The antibody fragment in this design run covered a mixed surface on a BrnT family toxin. A lysine-rich helix led into a short loop and an acidic stretch, with a cluster of leucines and another lysine nearby.

The target sequence was: MKAAFDLILDDGSGVLPFEWDTNKDLENQKKHGISFEDAAEIFQNETLTAEDESSVGELREVSIGRLGPDGNAPLILCVVHTDRGGAYRLISARKATSHERSNFDVYFKKTYH

The starting heavy and light variable domains were: VH: QVQLQESGPGLVKPSETLSLTCTVSGFSINGYSSHWVRQAPGKGLEWLGVIWSDGTTPYNTPFTSRLTISVDTSKNQFSLKLSSVTAADTAVYYCARTEGSTRMHWGQGTLVTVSS VL: EIVLTQSPDFQSVTPKEKVTITCRASQSDDLVVHWYQQKPDQSPKLLIKHDSILLSGIPSRFSGSGSGTDFTLTINSLEAEDAATYYCQQDYDEIYTFGQGTKLEIK

In silico complex, binder last:
Amino acid sequence: MKAAFDLILDDGSGVLPFEWDTNKDLENQKKHGISFEDAAEIFQNETLTAEDESSVGELREVSIGRLGPDGNAPLILCVVHTDRGGAYRLISARKATSHERSNFDVYFKKTYH
Amino acid sequence: QVQLQESGPGLVKPSETLSLTCTVSGFSINGYSSHWVRQAPGKGLEWLGVIWSDGTTPYNTPFTSRLTISVDTSKNQFSLKLSSVTAADTAVYYCARTEGSTRMHWGQGTLVTVSS
Amino acid sequence: EIVLTQSPDFQSVTPKEKVTITCRASQSDDLVVHWYQQKPDQSPKLLIKHDSILLSGIPSRFSGSGSGTDFTLTINSLEAEDAATYYCQQDYDEIYTFGQGTKLEIK
Repeated sequence: MKAAFDLILDDGSGVLPFEWDTNKDLENQKKHGISFEDAAEIFQNETLTAEDESSVGELREVSIGRLGPDGNAPLILCVVHTDRGGAYRLISARKATSHERSNFDVYFKKTYH
Repeated sequence: QVQLQESGPGLVKPSETLSLTCTVSGFSINGYSSHWVRQAPGKGLEWLGVIWSDGTTPYNTPFTSRLTISVDTSKNQFSLKLSSVTAADTAVYYCARTEGSTRMHWGQGTLVTVSS
Repeated sequence: EIVLTQSPDFQSVTPKEKVTITCRASQSDDLVVHWYQQKPDQSPKLLIKHDSILLSGIPSRFSGSGSGTDFTLTINSLEAEDAATYYCQQDYDEIYTFGQGTKLEIK
């Protein structure tokens, strides 16, 4: 079953459309404790995005971004998605690894105490 | 407005089965996870188990042989059965429902005393 | 099985002081932690989700952070109403776990 979700950007710049399979969302909640609705919120903030290839040949992207407000050591997620008619189709979401977090922090010139 | 209400006997005899029902109003329990948590007097929170929207029911390890969580979607209710109770099962029992993975809505809790 | 160990178990605190409560996970470095407040004879109340996100209506004196398997809840200027028991919670891999709790009292 497909769910649709529109993320209204806090800076007033527009709306980002999302979609996902509700069974994949449930499995992601079970495995990682993260819903796709919560994961979509990283796109309120800057993301580091790279291409990834799927086993079925569909182009996937991996976006690494902050969930929630900036601050001391905020939560960084790794979100896998693909394009579906201009919408972000979410496939998986998890906490970024230490290596991925470090790359994100270096890229955006973040320093924590 | 989402509300959860625990109901069931406040007193259960040792070796019998503790049985509680949580009635949910304001939202359907379809599409959400439904939890039971307990708290022995003066002790911390202890998660018992969950029934996921797909019917799977993981339980906390000490309870896997005694615990059953079930759902009745037509009544918007979910239930707890804990078999072979002892005095150690005396606790306040909470039902809870998540909205998303981390946003629990809690019932007010019901004390169940296990005593002969 | 993941065990969450909180420190301290109990603390008596002067109003206006900073309080830090720690939560350590026994394993796994990809956990997300949530914090609950429970006052006597009340249900637990979610304060912070996903390590650091305050729920609507929670005072800004509360904050959270996480690093590896170590997580903290901070109250920057304690108020009398903050006397309660605090729990960390995780939900990785279908199993929910609570820390043992930290009770704060006012001196």

Binder residues carry the prefix H: (heavy chain) or L: (light chain), and target residues have none. Numbering runs sequentially along each chain rather than following an antibody scheme. Every structure here was modelled, and every outcome came from a computed assessment of the interface, not an experiment.

At the start, H:W52 lay against L26, Q29 and K30, while salt bridges joined H:D54 to K30, L:K49 to D38 and L:D51 to K95. Each mutant was built from, and compared with, the best design so far, called the baseline.

The first mutant, L:E94W, ranked about level with the starting design, which remained the baseline. Glutamate and tryptophan at this CDR-L3 position both touched K30 and made the same backbone-to-backbone hydrogen bond with it. A main-chain bond needs no particular side chain, which probably explains the tolerance.

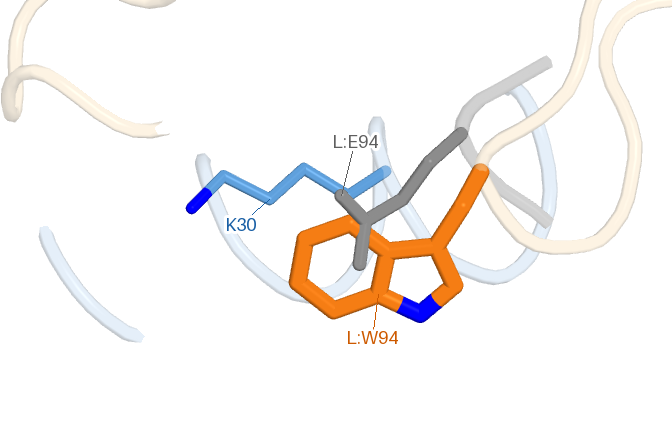
L:E94W beside K30, with the old side chain in gray, the new one in orange and the target in blue. In every panel, a dashed line is a polar contact in that particular model; some don't hold up in repeat predictions, and the text doesn't count them.

L:L31I with L:V32Q, both in CDR-L1, scored far above the baseline and replaced it. L:I31 kept the backbone hydrogen bond to K95. Where valine had touched only L75, glutamine also hydrogen-bonded to the backbone of H32 and G33. That extra reach plausibly helped, though the two changes were not tested separately.

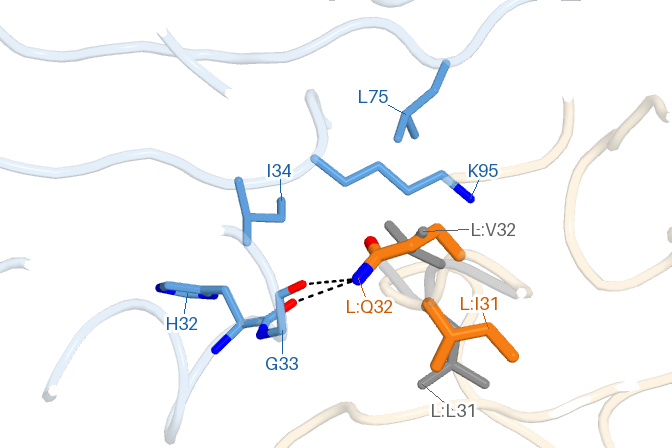
L:V32Q and L:L31I with H32, G33, I34, L75 and K95.

L:Q32F ranked higher and was carried forward. The ring gave up glutamine's hydrogen bonds but nestled among H32, G33, I34, L75, L77 and K95. Nearby, L:D51 regained a salt bridge to K95 that the previous mutant had lost. The site appeared to be a largely nonpolar pocket, where filling the space was worth more than bonding to the rim.

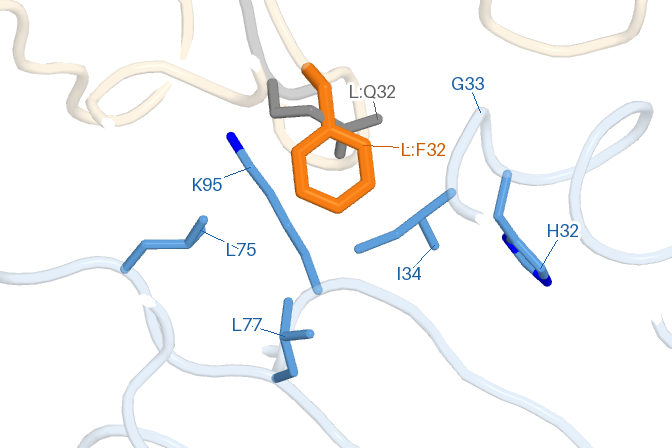
L:Q32F among H32, G33, I34, L75, L77 and K95.

With L:F32H, the design ranked far lower, so phenylalanine stayed. Histidine hydrogen-bonded to the G33 backbone but lost touch with H32, L77 and K95, and the L:D51 salt bridge broke. A smaller, more polar ring presumably filled the pocket less well and cost more to remove from water.

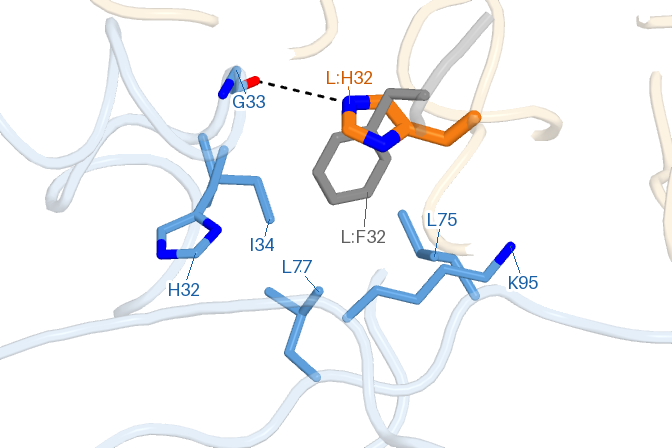
L:F32H with H32, G33, I34, L75, L77 and K95.

The pair L:I31H and L:F32Y scored far below the baseline and was dropped. L:H31 added a hydrogen bond to the K31 backbone, but tyrosine lost the contacts with H32, I34 and L77, and L:D93 lost its backbone bonds to K30 and K31. The added hydroxyl may have fitted poorly, although either change could have shifted the loops.

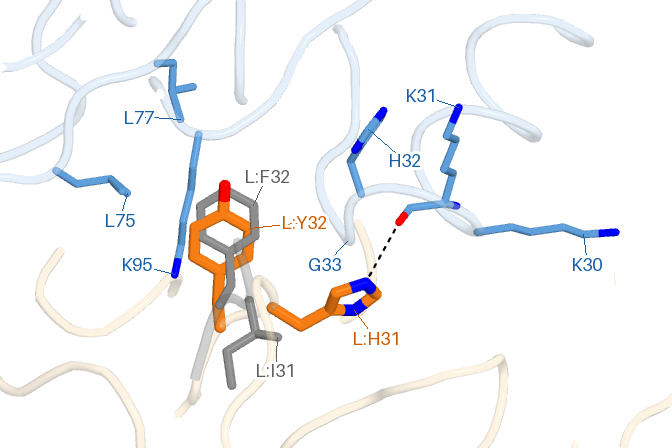
L:F32Y and L:I31H near K30, K31, H32, G33, L75, L77 and K95.

Combining H:D54K with L:S52T gave a much lower rank, and neither was kept. Threonine touched P69 just as serine had. In CDR-H2, however, lysine traded aspartate's salt bridge with K30 for a hydrogen bond to N23, and H:T56 also let go of K30. Placing a positive charge beside a target lysine was the likelier culprit.

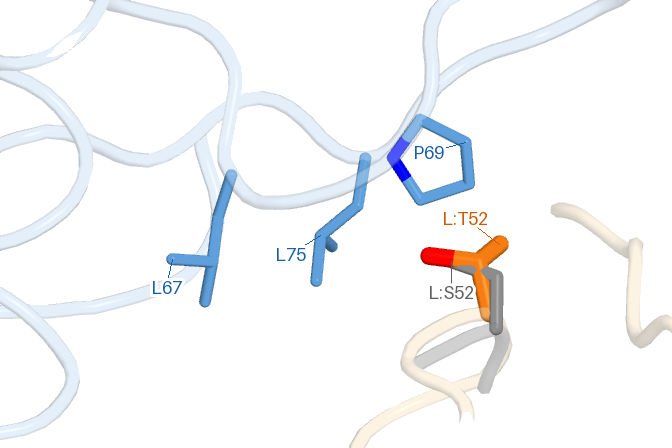
L:S52T beside L67, P69 and L75.

L:E94W, tried on the current baseline, scored about the same and was not adopted. Its backbone bond and its contact with K30 again survived, suggesting that the large ring had little to add.

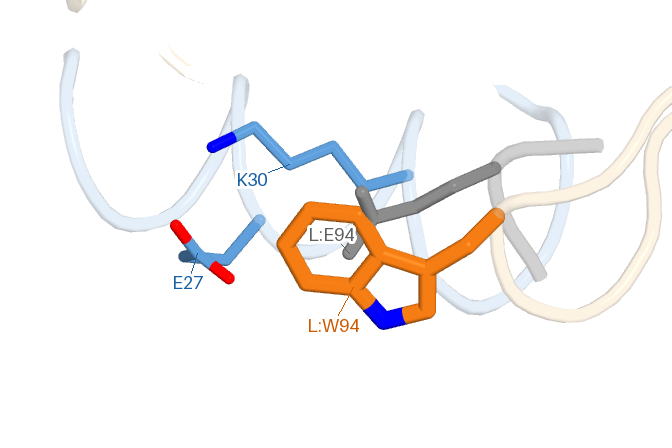
L:E94W with E27 and K30.

H:S53R together with L:D91N scored above the baseline and took its place. Both original residues had only grazed the target. Arginine reached from CDR-H2 to hydrogen-bond with T22 and N23 and lie against L26, while asparagine in CDR-L3 bonded to the G33 backbone. H:Y32 also gained contacts with D25 and L26. Either change, or both, could have supplied the gain.

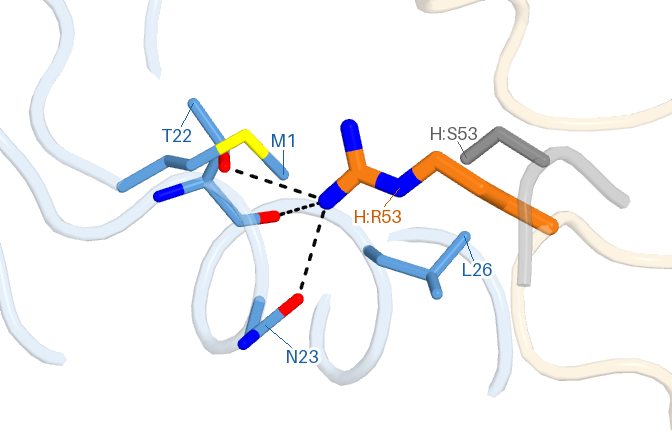
H:S53R near M1, T22, N23 and L26.

L:I95R left the rank essentially unchanged, and the baseline stood. Neither residue at this CDR-L3 position made a lasting contact with the target. H:R53 lost its bonds to the T22 and N23 side chains and its contact with L26, which hinted that these were dispensable.

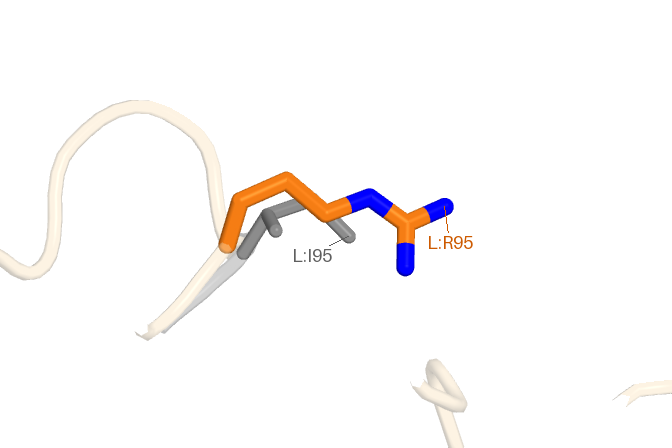
L:I95R, with no target residue close enough to draw.

The L:F32W mutant ranked far lower and was discarded. Tryptophan retained most of the pocket contacts and bonded to the H32 backbone, but around it L:N91 lost its bond to G33, L:D30 left K95 and L:S52 left P69. The bulkier ring seemed to fit only at its neighbors' expense.

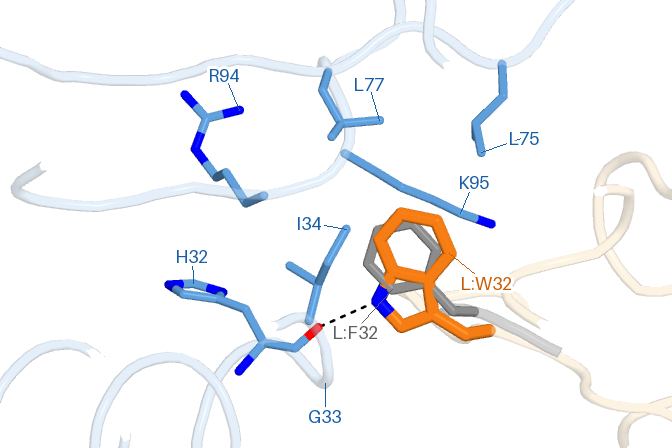
L:F32W among H32, G33, I34, L75, L77, R94 and K95.

H:N30W plus H:W52E scored far below the baseline and was set aside. H:N30, in CDR-H1, had merely brushed M1, and its replacement found no stable partner. Glutamate in place of H:W52 still touched K30 but no longer L26 or Q29, and H:Y32 came away from D25 and L26. Losing a broad aromatic face against the helix probably outweighed any attraction between glutamate and the lysine.

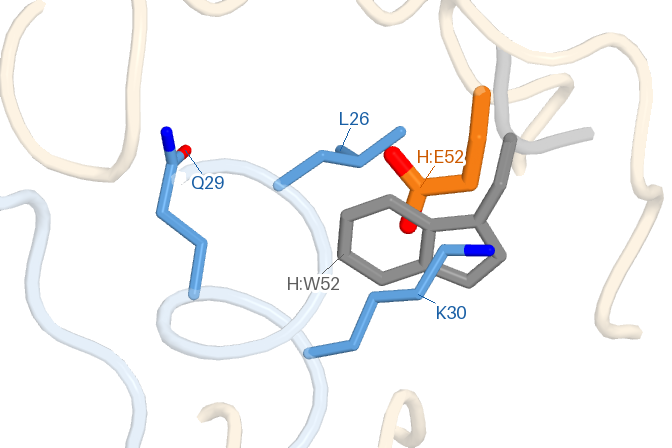
H:W52E beside L26, Q29 and K30.

A mutant carrying H:S101R and L:S52F ranked much lower and was rejected. Arginine in CDR-H3 formed salt bridges with E37, D38 and E41, where serine had made little contact, and phenylalanine in CDR-L2 extended from P69 to P74 and L75. These added contacts did not explain the drop. Crowding, or the cost of stripping water from charges, may have contributed.

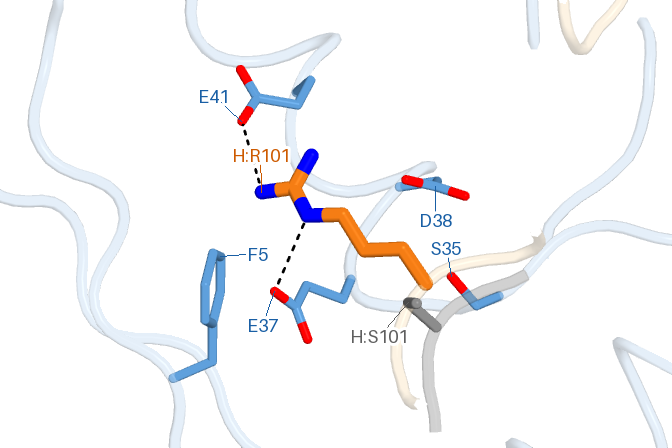
H:S101R with F5, S35, E37, D38 and E41.

L:F32V with L:E94S scored below the baseline and was not kept. Serine preserved the main-chain bond to K30, whereas valine reached only L75 of the residues that had surrounded phenylalanine. An underfilled pocket was the most plausible cause.

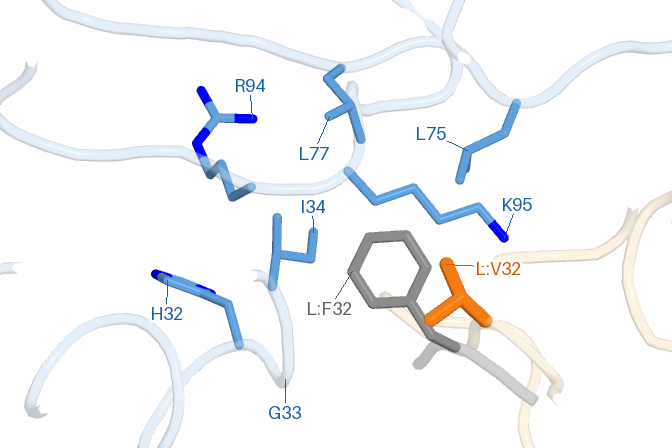
L:F32V with H32, G33, I34, L75, L77, R94 and K95.

Pairing H:R53G with L:H34S sent the rank far lower, leaving the baseline in place. Glycine made none of arginine's contacts, and H:Y32 lost its hold on D25 and L26. Neither L:H34 nor L:S34 engaged the target steadily. Glycine may have loosened CDR-H2, or serine may have removed internal support for the binding loops.

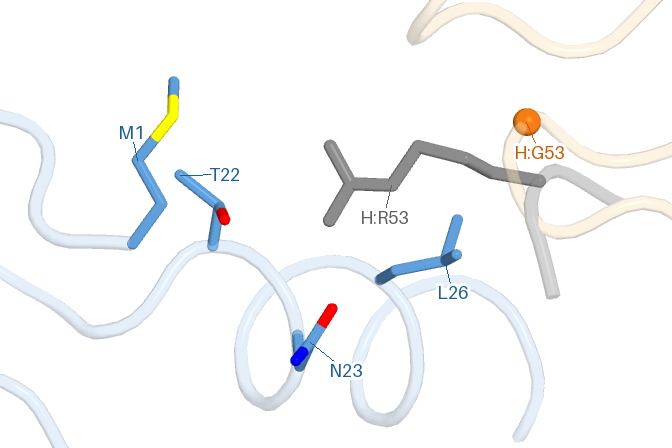
H:R53G near M1, T22, N23 and L26.

H:Y32I and H:T102H together scored on a par with the baseline, which was retained. Isoleucine in CDR-H1 lost tyrosine's bond to D25 and only skimmed the helix. Histidine in CDR-H3 exchanged threonine's bonds to S35 and D38 for one to the G33 backbone, and H:R53 shed contacts too. Why these losses cost so little was not evident from the contacts.

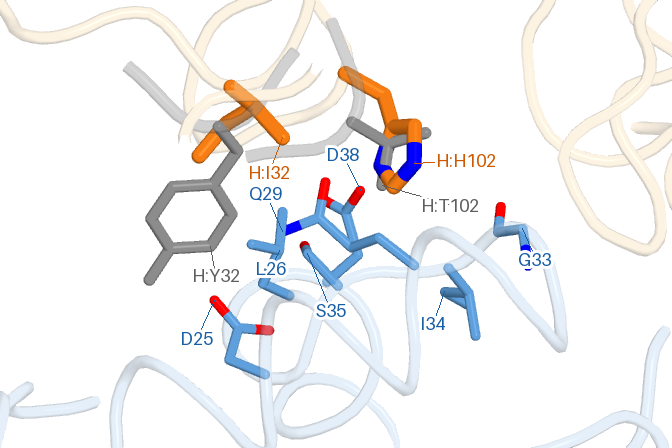
H:T102H and H:Y32I with D25, L26, Q29, G33, I34, S35 and D38.

The CDR-L2 changes L:S52F and L:I53Y ranked far below the baseline and were dropped. Phenylalanine again reached P69, P74 and L75, while tyrosine lost isoleucine's contact with L67 and scarcely met G68. Both mutants containing L:S52F had fared badly, suggesting limited room for bulk there, though each carried another change.

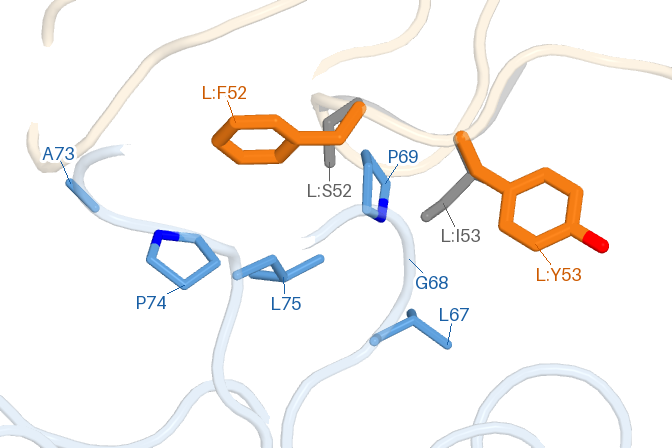
L:S52F and L:I53Y beside L67, G68, P69, A73, P74 and L75.

L:Y92K with L:E94K made no real difference to the rank and was not carried forward. Like the tyrosine before it, L:K92 stayed at the fringe of K30 and K31, and L:K94 kept the backbone bond to K30. Tolerance of a charge reversal supported the idea that this part of CDR-L3 worked through its main chain.

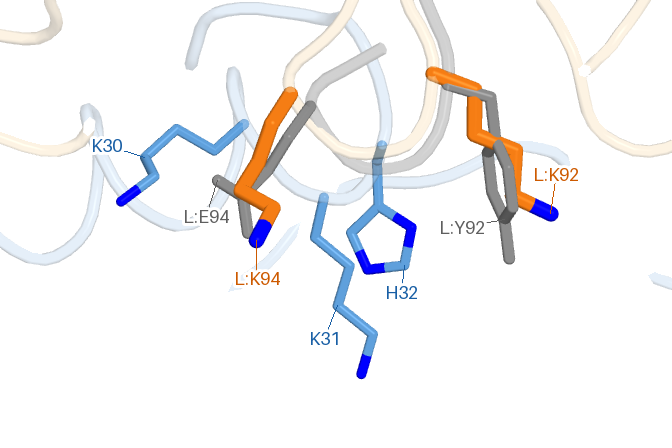
L:E94K and L:Y92K near K30, K31 and H32.

H:D54S combined with H:T102D scored far below the baseline and was rejected. The mutant could not be placed reliably on the target, so its contacts were unknown. Judging from the baseline, serine would remove the salt bridge to K30, and aspartate would put a negative charge beside D38.

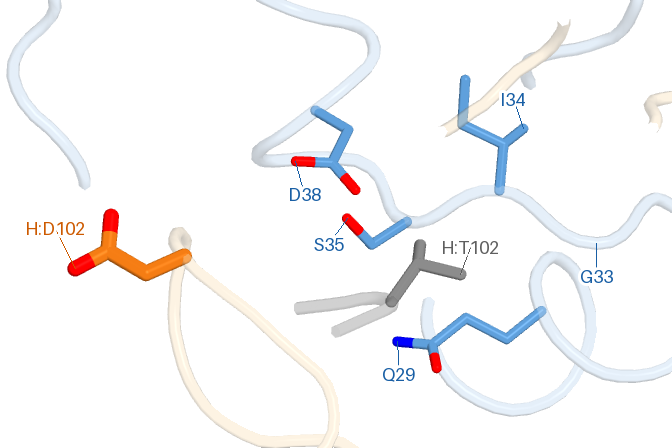
H:T102D, laid onto the baseline's pose, with Q29, G33, I34, S35 and D38.

The best design overall carried H:S53R, L:L31I, L:V32F and L:D91N. It ranked far higher than the start, and its interface was predicted with confidence.

Its sequences were: VH: QVQLQESGPGLVKPSETLSLTCTVSGFSINGYSSHWVRQAPGKGLEWLGVIWRDGTTPYNTPFTSRLTISVDTSKNQFSLKLSSVTAADTAVYYCARTEGSTRMHWGQGTLVTVSS VL: EIVLTQSPDFQSVTPKEKVTITCRASQSDDIFVHWYQQKPDQSPKLLIKHDSILLSGIPSRFSGSGSGTDFTLTINSLEAEDAATYYCQQNYDEIYTFGQGTKLEIK

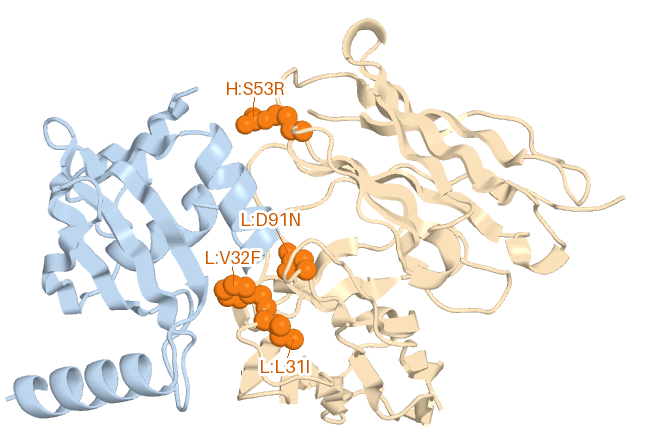
The final complex, with the target in pale blue, the binder in pale orange and side chains that differ from the start as orange spheres.

Most clearly, the predictions favored phenylalanine at L:32, in the pocket formed by H32, G33, I34, L75, L77 and K95. Glutamine ranked lower there, and histidine and tryptophan far lower, while tyrosine and valine appeared in losing pairs. Along the helix, the favored arrangement was an aromatic H:W52 against L26, Q29 and K30, an acidic H:D54 facing K30, and a long H:R53 reaching toward T22. A neutral L:N91 bonded to the G33 backbone completed it, although the evidence for all of these came from paired changes.

The L:K49 and L:D51 salt bridges were present in the best design, but neither residue was varied. L:94 accepted very different side chains while keeping its backbone bond to K30, and L:92 and L:95 also tolerated change. With the same caution about pairs, the predictions argued against bulky rings at L:52 and L:53, glycine at H:53, loss of the H:52 ring or the H:54 acid, and a new acid facing D38.